The target is a transcriptional regulator of the AlpA family from Rhodanobacteraceae, possibly one domain of it, and the binder is a 91-residue minibinder.

Target sequence: MTACTEATVGTPAHDRIVSFPELKKDWGIRFSRVHLARLEKAGRFPRRLCLGHGTVGWLTSELAQYLASHAAARSEVAV

Starting design, the first template: SNASAGEIARQKRELDARLDRAHALIQQRLRAMRRSGMSAAERIRRVRILLERSAREMVKVVPERFVAEVRSEFDKAFRLMVLDIRDEANQ

Predicted starting complex, target first:
């Protein structure tokens, strides 16, 4: 099951769309738009969703998963 | 067209590195233009020239199979840099 419209099976109350300005301000992810686009193409950052009417951004669940995976990789050293 | 899958993959990695370096250098030039007080409109005009020139030079040195991708990536970079410049101007 891949992502659907806002009526997906998952837990809708946890997911919302994070815009690019919000990514910098609220998530601290300060990539330029060019760098971000290249990471998405390479599969190294979650792909953004395009919902129409100019609504574009990332699911909070996928951003959280992205950050958790990076935190886990850092923790491999067992401190 | 005789290139192996492994050689094509190596060429693709090299292309991606070239694109990353070219875009990073142009971003450095944009930051310098902003620090010098250059207007957003002038920065957009200059960055278009820089990206077009960089794309022309890169297509001369990459395998033909990647020429369309190079052009597409530089066009995309221009659009995204314009958005970033406009955001800065609105702060």
């Amino acid at each position: 099951m891949t992502a659907c419209t806002e009526a997906t099976v998952g837990t809708p109350a946890h997911d919302r769309i994070v815009s690019f300005p919000e990514l910098k301000k609220d998530w601290g992810i300060r990539f330029s738009r060019v760098h971000l686009a290249r990471l998405e193409k390479a599969g190294r950052f979650p792909r953004r969703l395009c919902l129409g009417h100019g609504t574009v951004g990332w699911l909070t669940s996928e951003l959280a998963q992205y950050l958790a995976s990076h935190a886990a990789a850092r923790s491999e050293v067992a401190v | 067209s005789n290139a192996s899958a492994g050689e094509i993959a190596r060429q693709k990695r090299e292309l991606d590195a070239r694109l990353d370096r070219a875009h990073a250098l142009i971003q450095q030039r944009l930051r310098a233009m902003r620090r010098s007080g250059m207007s957003a409109a002038e920065r957009i005009r200059r960055v278009r020239i820089l990206l077009e020139r960089s794309a022309r030079e890169m297509v001369k040195v990459v395998p033909e199979r990647f020429v369309a991708e190079v052009r597409s990536e530089f066009d995309k970079a221009f659009r995204l840099m314009v958005l970033d410049i406009r955001d800065e101007a609105n702060q």

The structures, and the effect of every change described here, are computed from models of the complex and have not been measured by experiment.

E to I at position 73, L to P at position 80 and L to I at position 83, compared with the template, are together predicted to reduce affinity for the target by a wide margin. All three positions are on the binder's helix 3. In the template, E73 forms a salt bridge with the target's K41, L80 rests against the target's R33 and V34, and L83 lies against R33. The mutant is not placed on the target with any confidence, so its new contacts can't be read. Proline is a poor fit within a helix, which probably contributes, but the three changes can't be separated. The template stays the starting design.

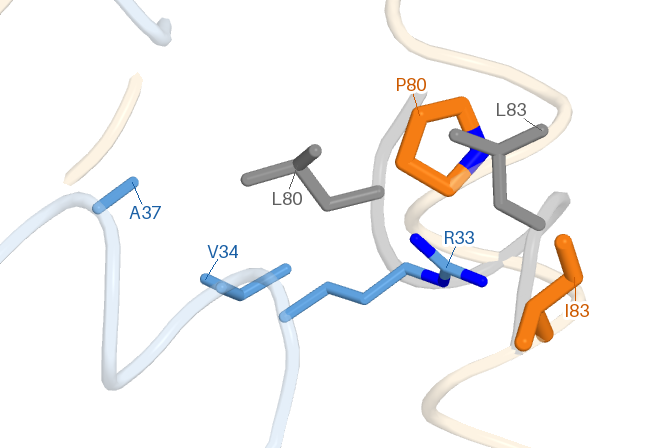
L80P and L83I beside the target's R33, V34 and A37, with the old side chains gray, the new ones orange and the target's residues blue. Here and below, any dashes link polar atoms that lie close in one sampled model; only those that persist from model to model count as bonds in the text.

Once Q to E at position 27 and S to A at position 72 are made, the interaction with the target is predicted to be greatly strengthened. Position 27 is on helix 1, where Q27 hydrogen-bonds to the target's S32, and E27 keeps that bond. Position 72 is on helix 3 and has no lasting contact with the target, either as serine or as alanine. The contacts therefore don't explain the size of the gain, and nothing here shows which change matters more. Both are carried forward, and the template now has E27 and A72.

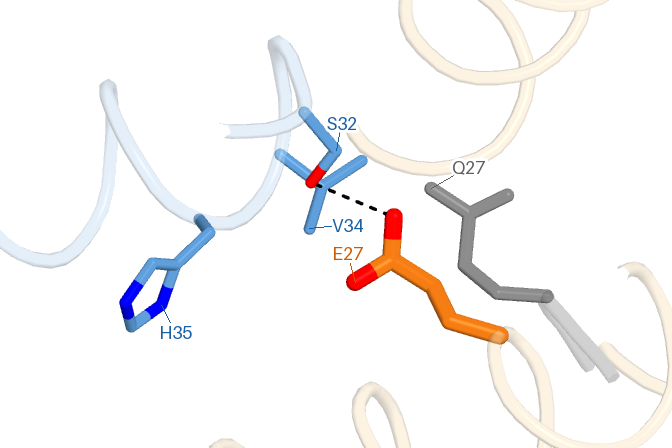
Q27E near the target's S32, V34 and H35.

If D to L at position 84 is made, binding to the target is likely to be much poorer, according to the model. D84, on helix 3, does three things in the template: its side chain hydrogen-bonds to the backbone of the target's R33, it lies against that arginine, and it forms a salt bridge with it. With leucine there, the binder no longer settles confidently on the target. This is a single change, so the loss belongs to it. Leucine has no charge to offer R33, which is the likely reason. The template is unchanged.

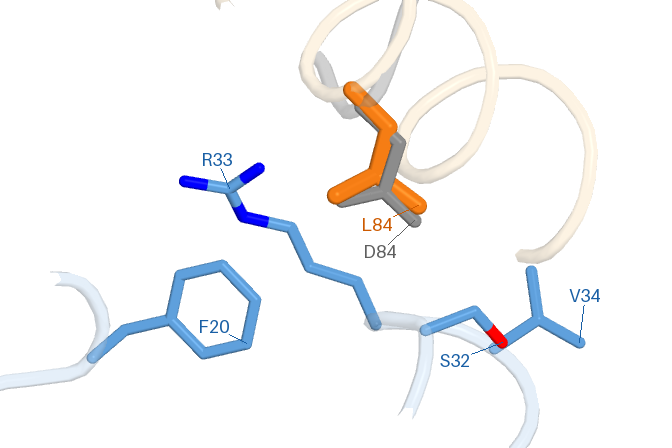
D84L laid onto the template's pose, near the target's F20, S32, R33 and V34.

The L to V mutant at position 80 should bind the target far less tightly than the template, by prediction. This too is a single change. L80 sits on helix 3 against the target's R33 and V34, and with valine the modelled complex loses its confident placement. Both side chains are nonpolar, so greasiness alone doesn't satisfy this position. Valine is smaller and branches closer to the backbone, and the site is probably sensitive to that difference in shape. L80 stays in the template.

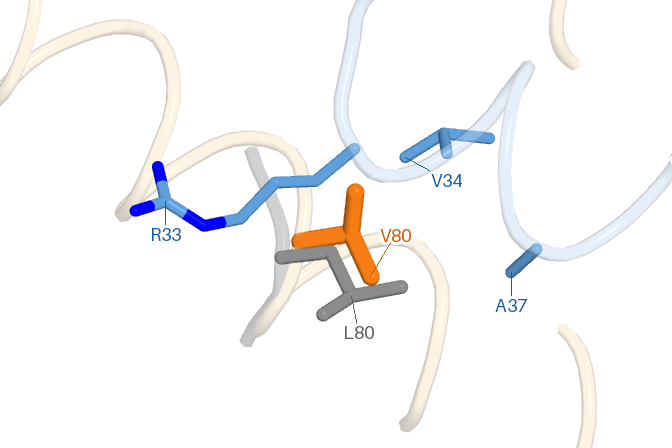
L80V laid onto the template's pose, near the target's R33, V34 and A37.

Now, when it comes to L to I at position 80 together with D to S at position 84, predicted binding to the target gets much worse. L80 contacts the target's R33 and V34, while D84 holds R33 through charge, a hydrogen bond and close contact. Again the model finds no placement it can trust, so the fate of each contact is unknown. Serine is polar but uncharged, so it can't replace the salt bridge to R33, which probably hurts. How much isoleucine adds is not shown. Neither change is kept.

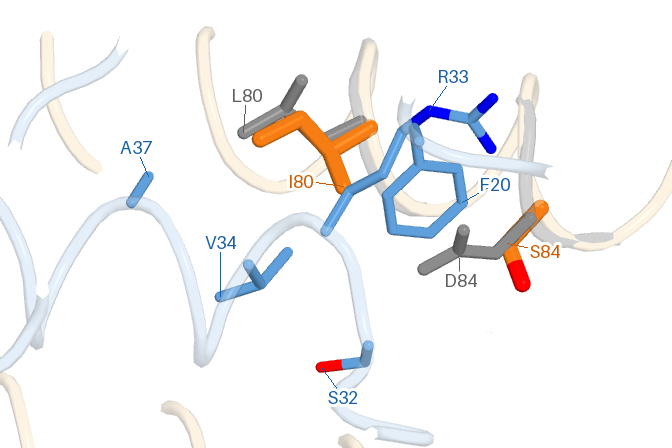
L80I and D84S laid onto the template's pose, near the target's F20, S32, R33, V34 and A37.

In simulations of the complex with the target, the K to E mutant at position 76 is predicted to bind more favorably than the template. K76, on helix 3, has no lasting contact with the target. E76 forms a salt bridge with the target's K41. Elsewhere, the binder's K12 no longer sits close to K41 with its matching positive charge, though E69 gives up its own salt bridge with K41. A negative side chain in place of a positive one near a lysine is the likely source of the predicted gain. The template now carries E76 as well as E27 and A72.

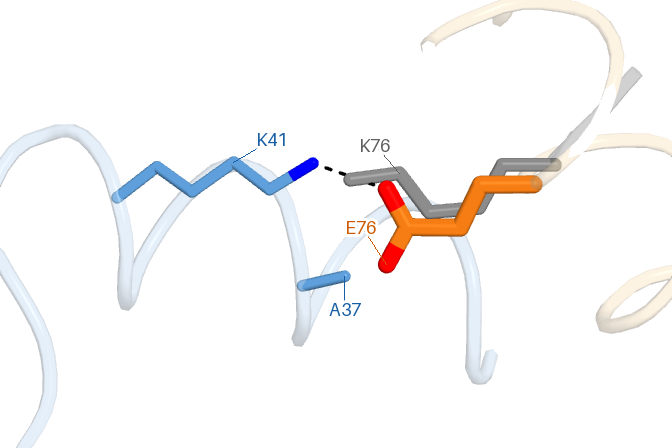
K76E near the target's A37 and K41.

E to L at position 76 and L to I at position 83, compared with the template, are predicted to reduce affinity for the target. L76 has no steady contact, so the salt bridge from E76 to the target's K41 is gone. E69 picks up a salt bridge with K41 again, but the binder's K12 also returns to K41's neighborhood, like charge near like charge. I83 still lies against the target's R33, as L83 does. The lost charge at position 76 is the more visible difference, though the pair isn't separated. The template keeps E76 and L83.

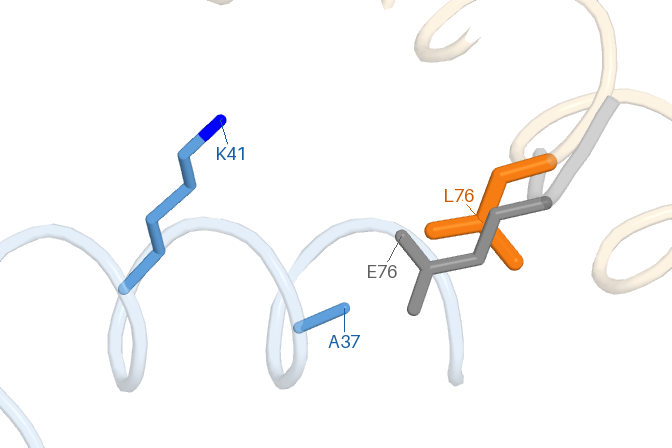
E76L near the target's A37 and K41.

Once L to V at position 15, A to R at position 32 and R to E at position 35 are made, the interaction with the target is predicted to be preserved about as in the template. All three positions are on helix 1, and none has a steady contact with the target before or after. Even the charge changes at 32 and 35 leave the result roughly level, probably because those side chains are away from the interface. The changes are not carried forward.

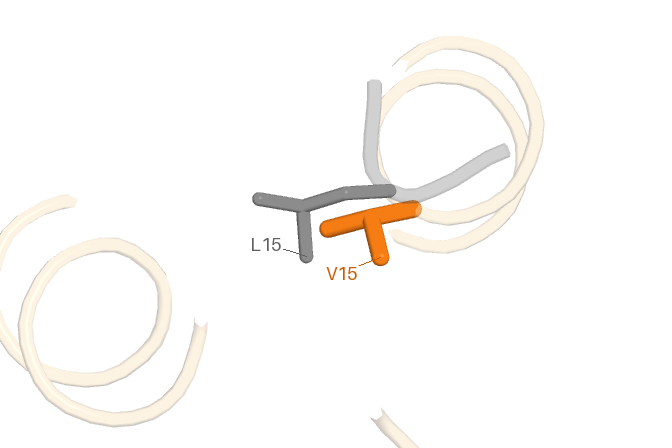
L15V, with no target residue close enough to be drawn.

If E to K at position 27, L to P at position 80 and L to I at position 83 are made, binding to the target is likely to be much poorer, the model suggests. In the template, E27 hydrogen-bonds to the target's S32, L80 lies against R33 and V34, and L83 against R33. The mutant has no reliable placement, so the contacts of K27, P80 and I83 are unknown. Proline within helix 3 is again a plausible problem, and the share owed to K27 can't be told. The template is unchanged.

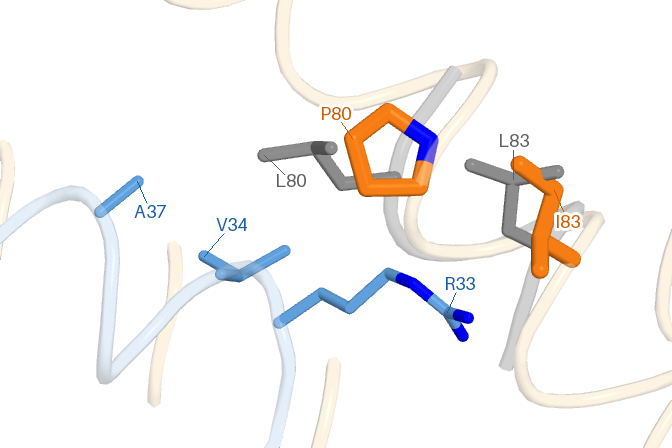
L80P and L83I laid onto the template's pose, near the target's R33, V34 and A37.

The mutant with H to F at position 23, A to S at position 41 and R to K at position 48 should bind the target more tightly than the template, by prediction. H23 is on helix 1, against the target's V34 and R38, and F23 touches the same two residues. Positions 41 and 48 are on helix 2 and have no steady target contact in either form. Phenylalanine is less polar than histidine and probably suits V34 better, but the three changes come together and none can claim the gain. All three are carried forward, so the template now has F23, S41, K48, E27, A72 and E76.

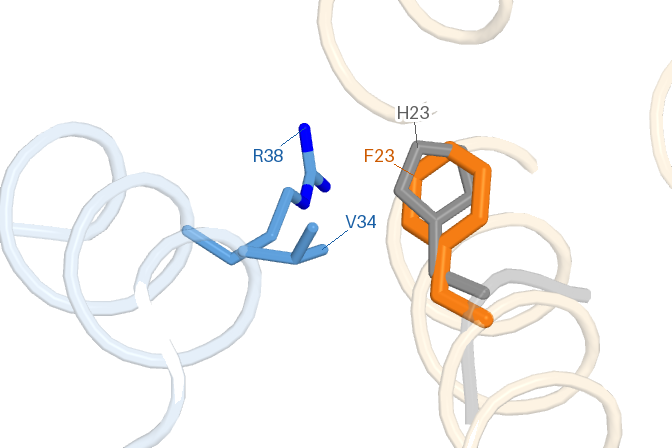
H23F near the target's V34 and R38.

Now, when it comes to F to A at position 23 with D to Q at position 87, predicted binding to the target gets much worse. A23 keeps only a faint touch on the target's V34 and loses R38. On helix 3, D87 forms a salt bridge with the target's R33, whereas Q87 hydrogen-bonds to R33 and rests against P21. One change removes bulk and the other removes charge, and either loss could weaken the interface. Their shares are not separated, and the template keeps F23 and D87.

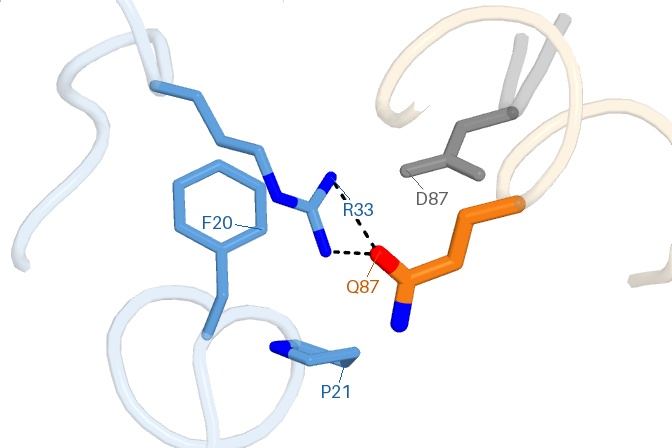
D87Q near the target's F20, P21 and R33.

In simulations of the complex with the target, the mutant with F to V at position 23 and E to N at position 27 is predicted to bind far less favorably than the template. V23 still lies against the target's V34 but no longer reaches R38. N27 makes only loose contact with S32 and V34, where E27 has a hydrogen bond to S32. The binder's A77, itself unchanged, also loses its contact with V34. Valine is smaller than phenylalanine and probably covers less of the target, but the change at 27 may matter as much. Neither is kept.

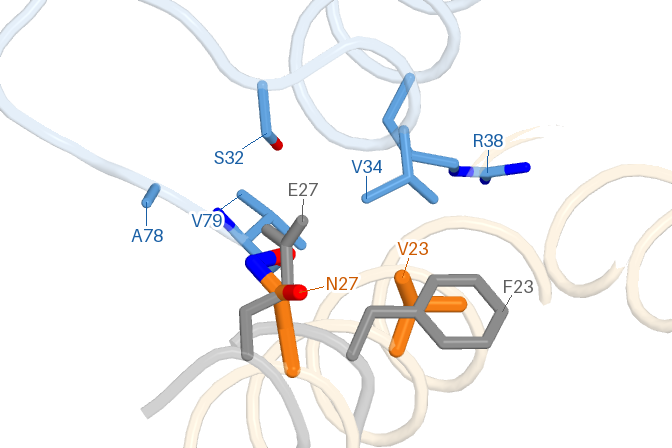
E27N and F23V near the target's S32, V34, R38, A78 and V79.

E to Q at position 76 and A to M at position 77, compared with the template, are predicted to reduce affinity for the target by a large margin. Q76 loses the salt bridge with the target's K41, and M77 still touches V34, as A77 does. The whole binder shifts, however. D16 moves its salt bridge from R38 to K41, L19 leaves R38, F23 leaves V34, and K12 comes close to K41. Methionine is much bulkier than alanine and may push the helices out of place, although the uncharged Q76 is also a candidate. The template stays as it is.

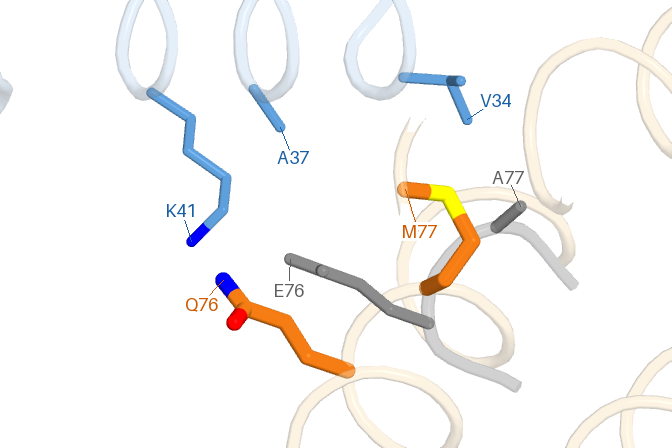
E76Q and A77M near the target's V34, A37 and K41.

Once D to E at position 16, F to Q at position 23 and E to D at position 73 are made, the interaction with the target is predicted to be badly undermined. D16 has a salt bridge with the target's R38, but E16 only grazes K41. Q23 has just a weak hold on V34 and R38. E73 bridges both R38 and K41 in the template, while D73 keeps only K41. L19, E76 and A77 lose contacts too, though D20 gains one with R38 and E27 one with V34. Two of the changes keep the charge, so charge alone is probably not enough here; length seems to count. No single change can be blamed, and none is kept.

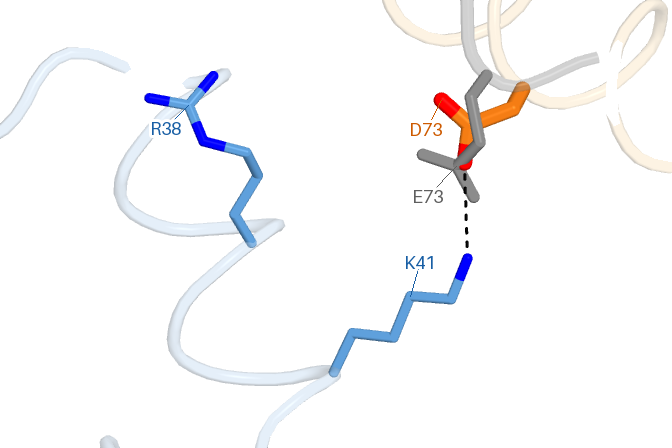
E73D near the target's R38 and K41.

If D to W at position 87 is made, binding to the target is likely to be poorer, by the model's estimate. W87 lies against the target's P21, and the salt bridge from D87 to R33 is gone. This change stands alone, so the loss is its own. The new contact with P21 evidently doesn't make up for it in the model, probably because tryptophan has no negative charge for R33. D87 remains in the template.

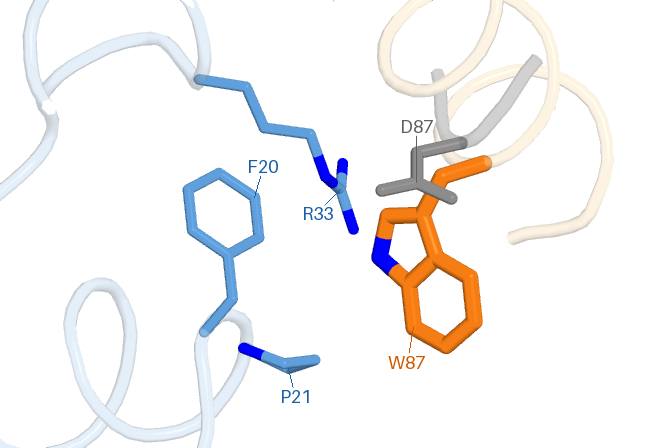
D87W near the target's F20, P21 and R33.

The mutant with E to I at position 73, L to I at position 80 and D to I at position 84 should bind the target far less tightly than the template, by prediction. These helix 3 residues cover much of the site: E73 bridges the target's R38 and K41, L80 touches R33 and V34, and D84 holds R33. With three isoleucines, the model has no dependable placement. Two negative charges facing basic residues are removed at once, which is probably costly, but the changes can't be weighed separately. The template is unchanged.

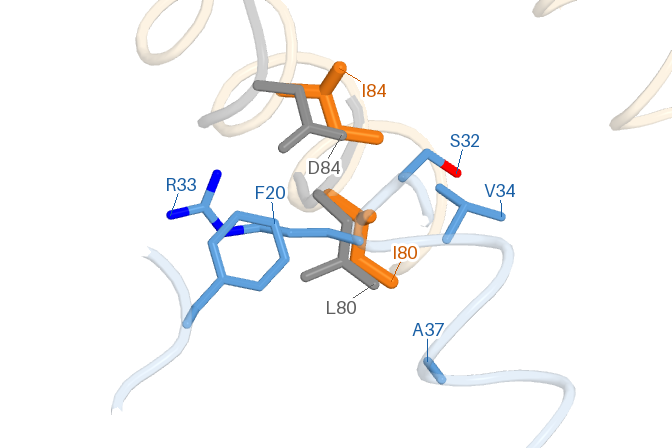
L80I and D84I laid onto the template's pose, near the target's F20, S32, R33, V34 and A37.

Now, when it comes to L to E at position 19, L to E at position 83 and D to K at position 87, predicted binding to the target gets much worse. E19 stays against the target's R38 and adds a salt bridge, E83 forms one with R33, and the backbone of D16 hydrogen-bonds to R38. Against this, K87 places a positive charge near R33, E76 loses its salt bridge with K41, and D84 loses its hydrogen bond to the backbone of R33. The repulsion at 87 is a likely contributor, though the trio isn't separated. The template keeps L19, L83 and D87.

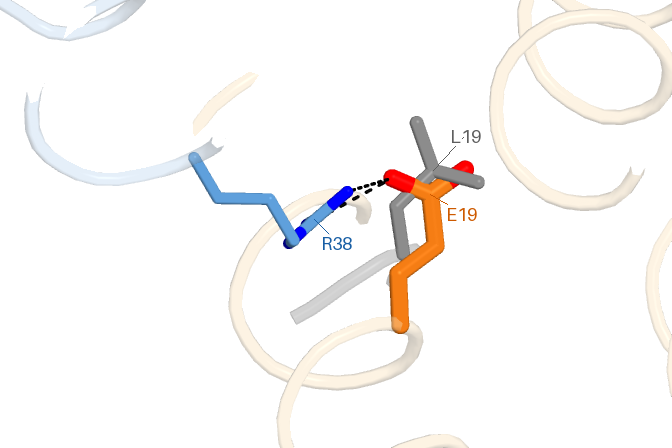
L19E near the target's R38.

The best design overall is therefore the template with F23, E27, S41, K48, A72 and E76, predicted to bind far better than the starting design.

Final design: SNASAGEIARQKRELDARLDRAFALIEQRLRAMRRSGMSASERIRRVKILLERSAREMVKVVPERFVAEVRAEFDEAFRLMVLDIRDEANQ

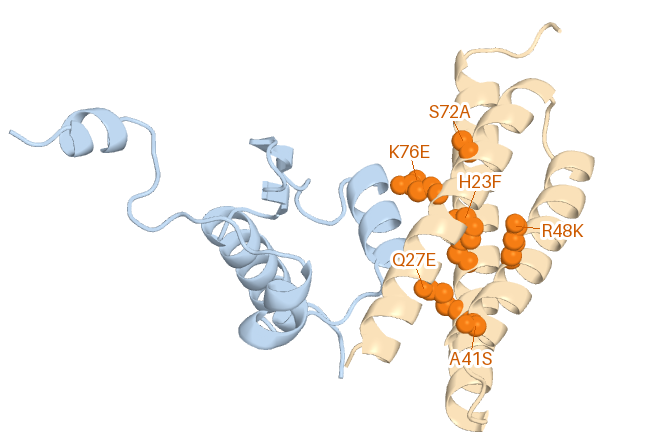
The whole final complex, with the target pale blue, the binder pale orange and the side chains that differ from the start shown as orange spheres.

What the predictions favor is a binder that meets this target with helices 1 and 3, setting negative side chains against its basic residues and nonpolar ones around V34. On helix 3, D84 and D87 both hold R33. Leucine at 84 and tryptophan at 87 are each predicted to cost binding on their own, and every other replacement tried at these two positions appears in a mutant that fares far worse. At 76, glutamate is favored over lysine, and its salt bridge with K41 is worth keeping. E73 reaches R38 and K41, and neither isoleucine nor the shorter aspartate appears in a successful mutant, though always alongside other changes.

The nonpolar contacts need the right shape as well as the right polarity. L80 is best left as leucine: valine alone is predicted to be much worse, and isoleucine and proline fare no better in combination. At 23, phenylalanine is the favored choice so far, with alanine, valine and glutamine all found in much weaker mutants, again in company. A77 is small and touches V34, and methionine there comes with a shifted pose. L19 and L83 lie against R38 and R33; glutamate at both, combined with K87, does poorly despite new salt bridges.

On helix 1, D16 and D20 pair with R38, and E27 hydrogen-bonds to S32. D20 is untested, as is M81, which rests against V34 from helix 3. The main things to avoid are positive charge facing R33 or K41, loss of the acids that pair with them, and changes of shape at 80. Positions without target contact, such as 15, 32 and 35, look tolerant, but the unexplained gain with E27 and A72 is a reminder that contacts don't account for everything.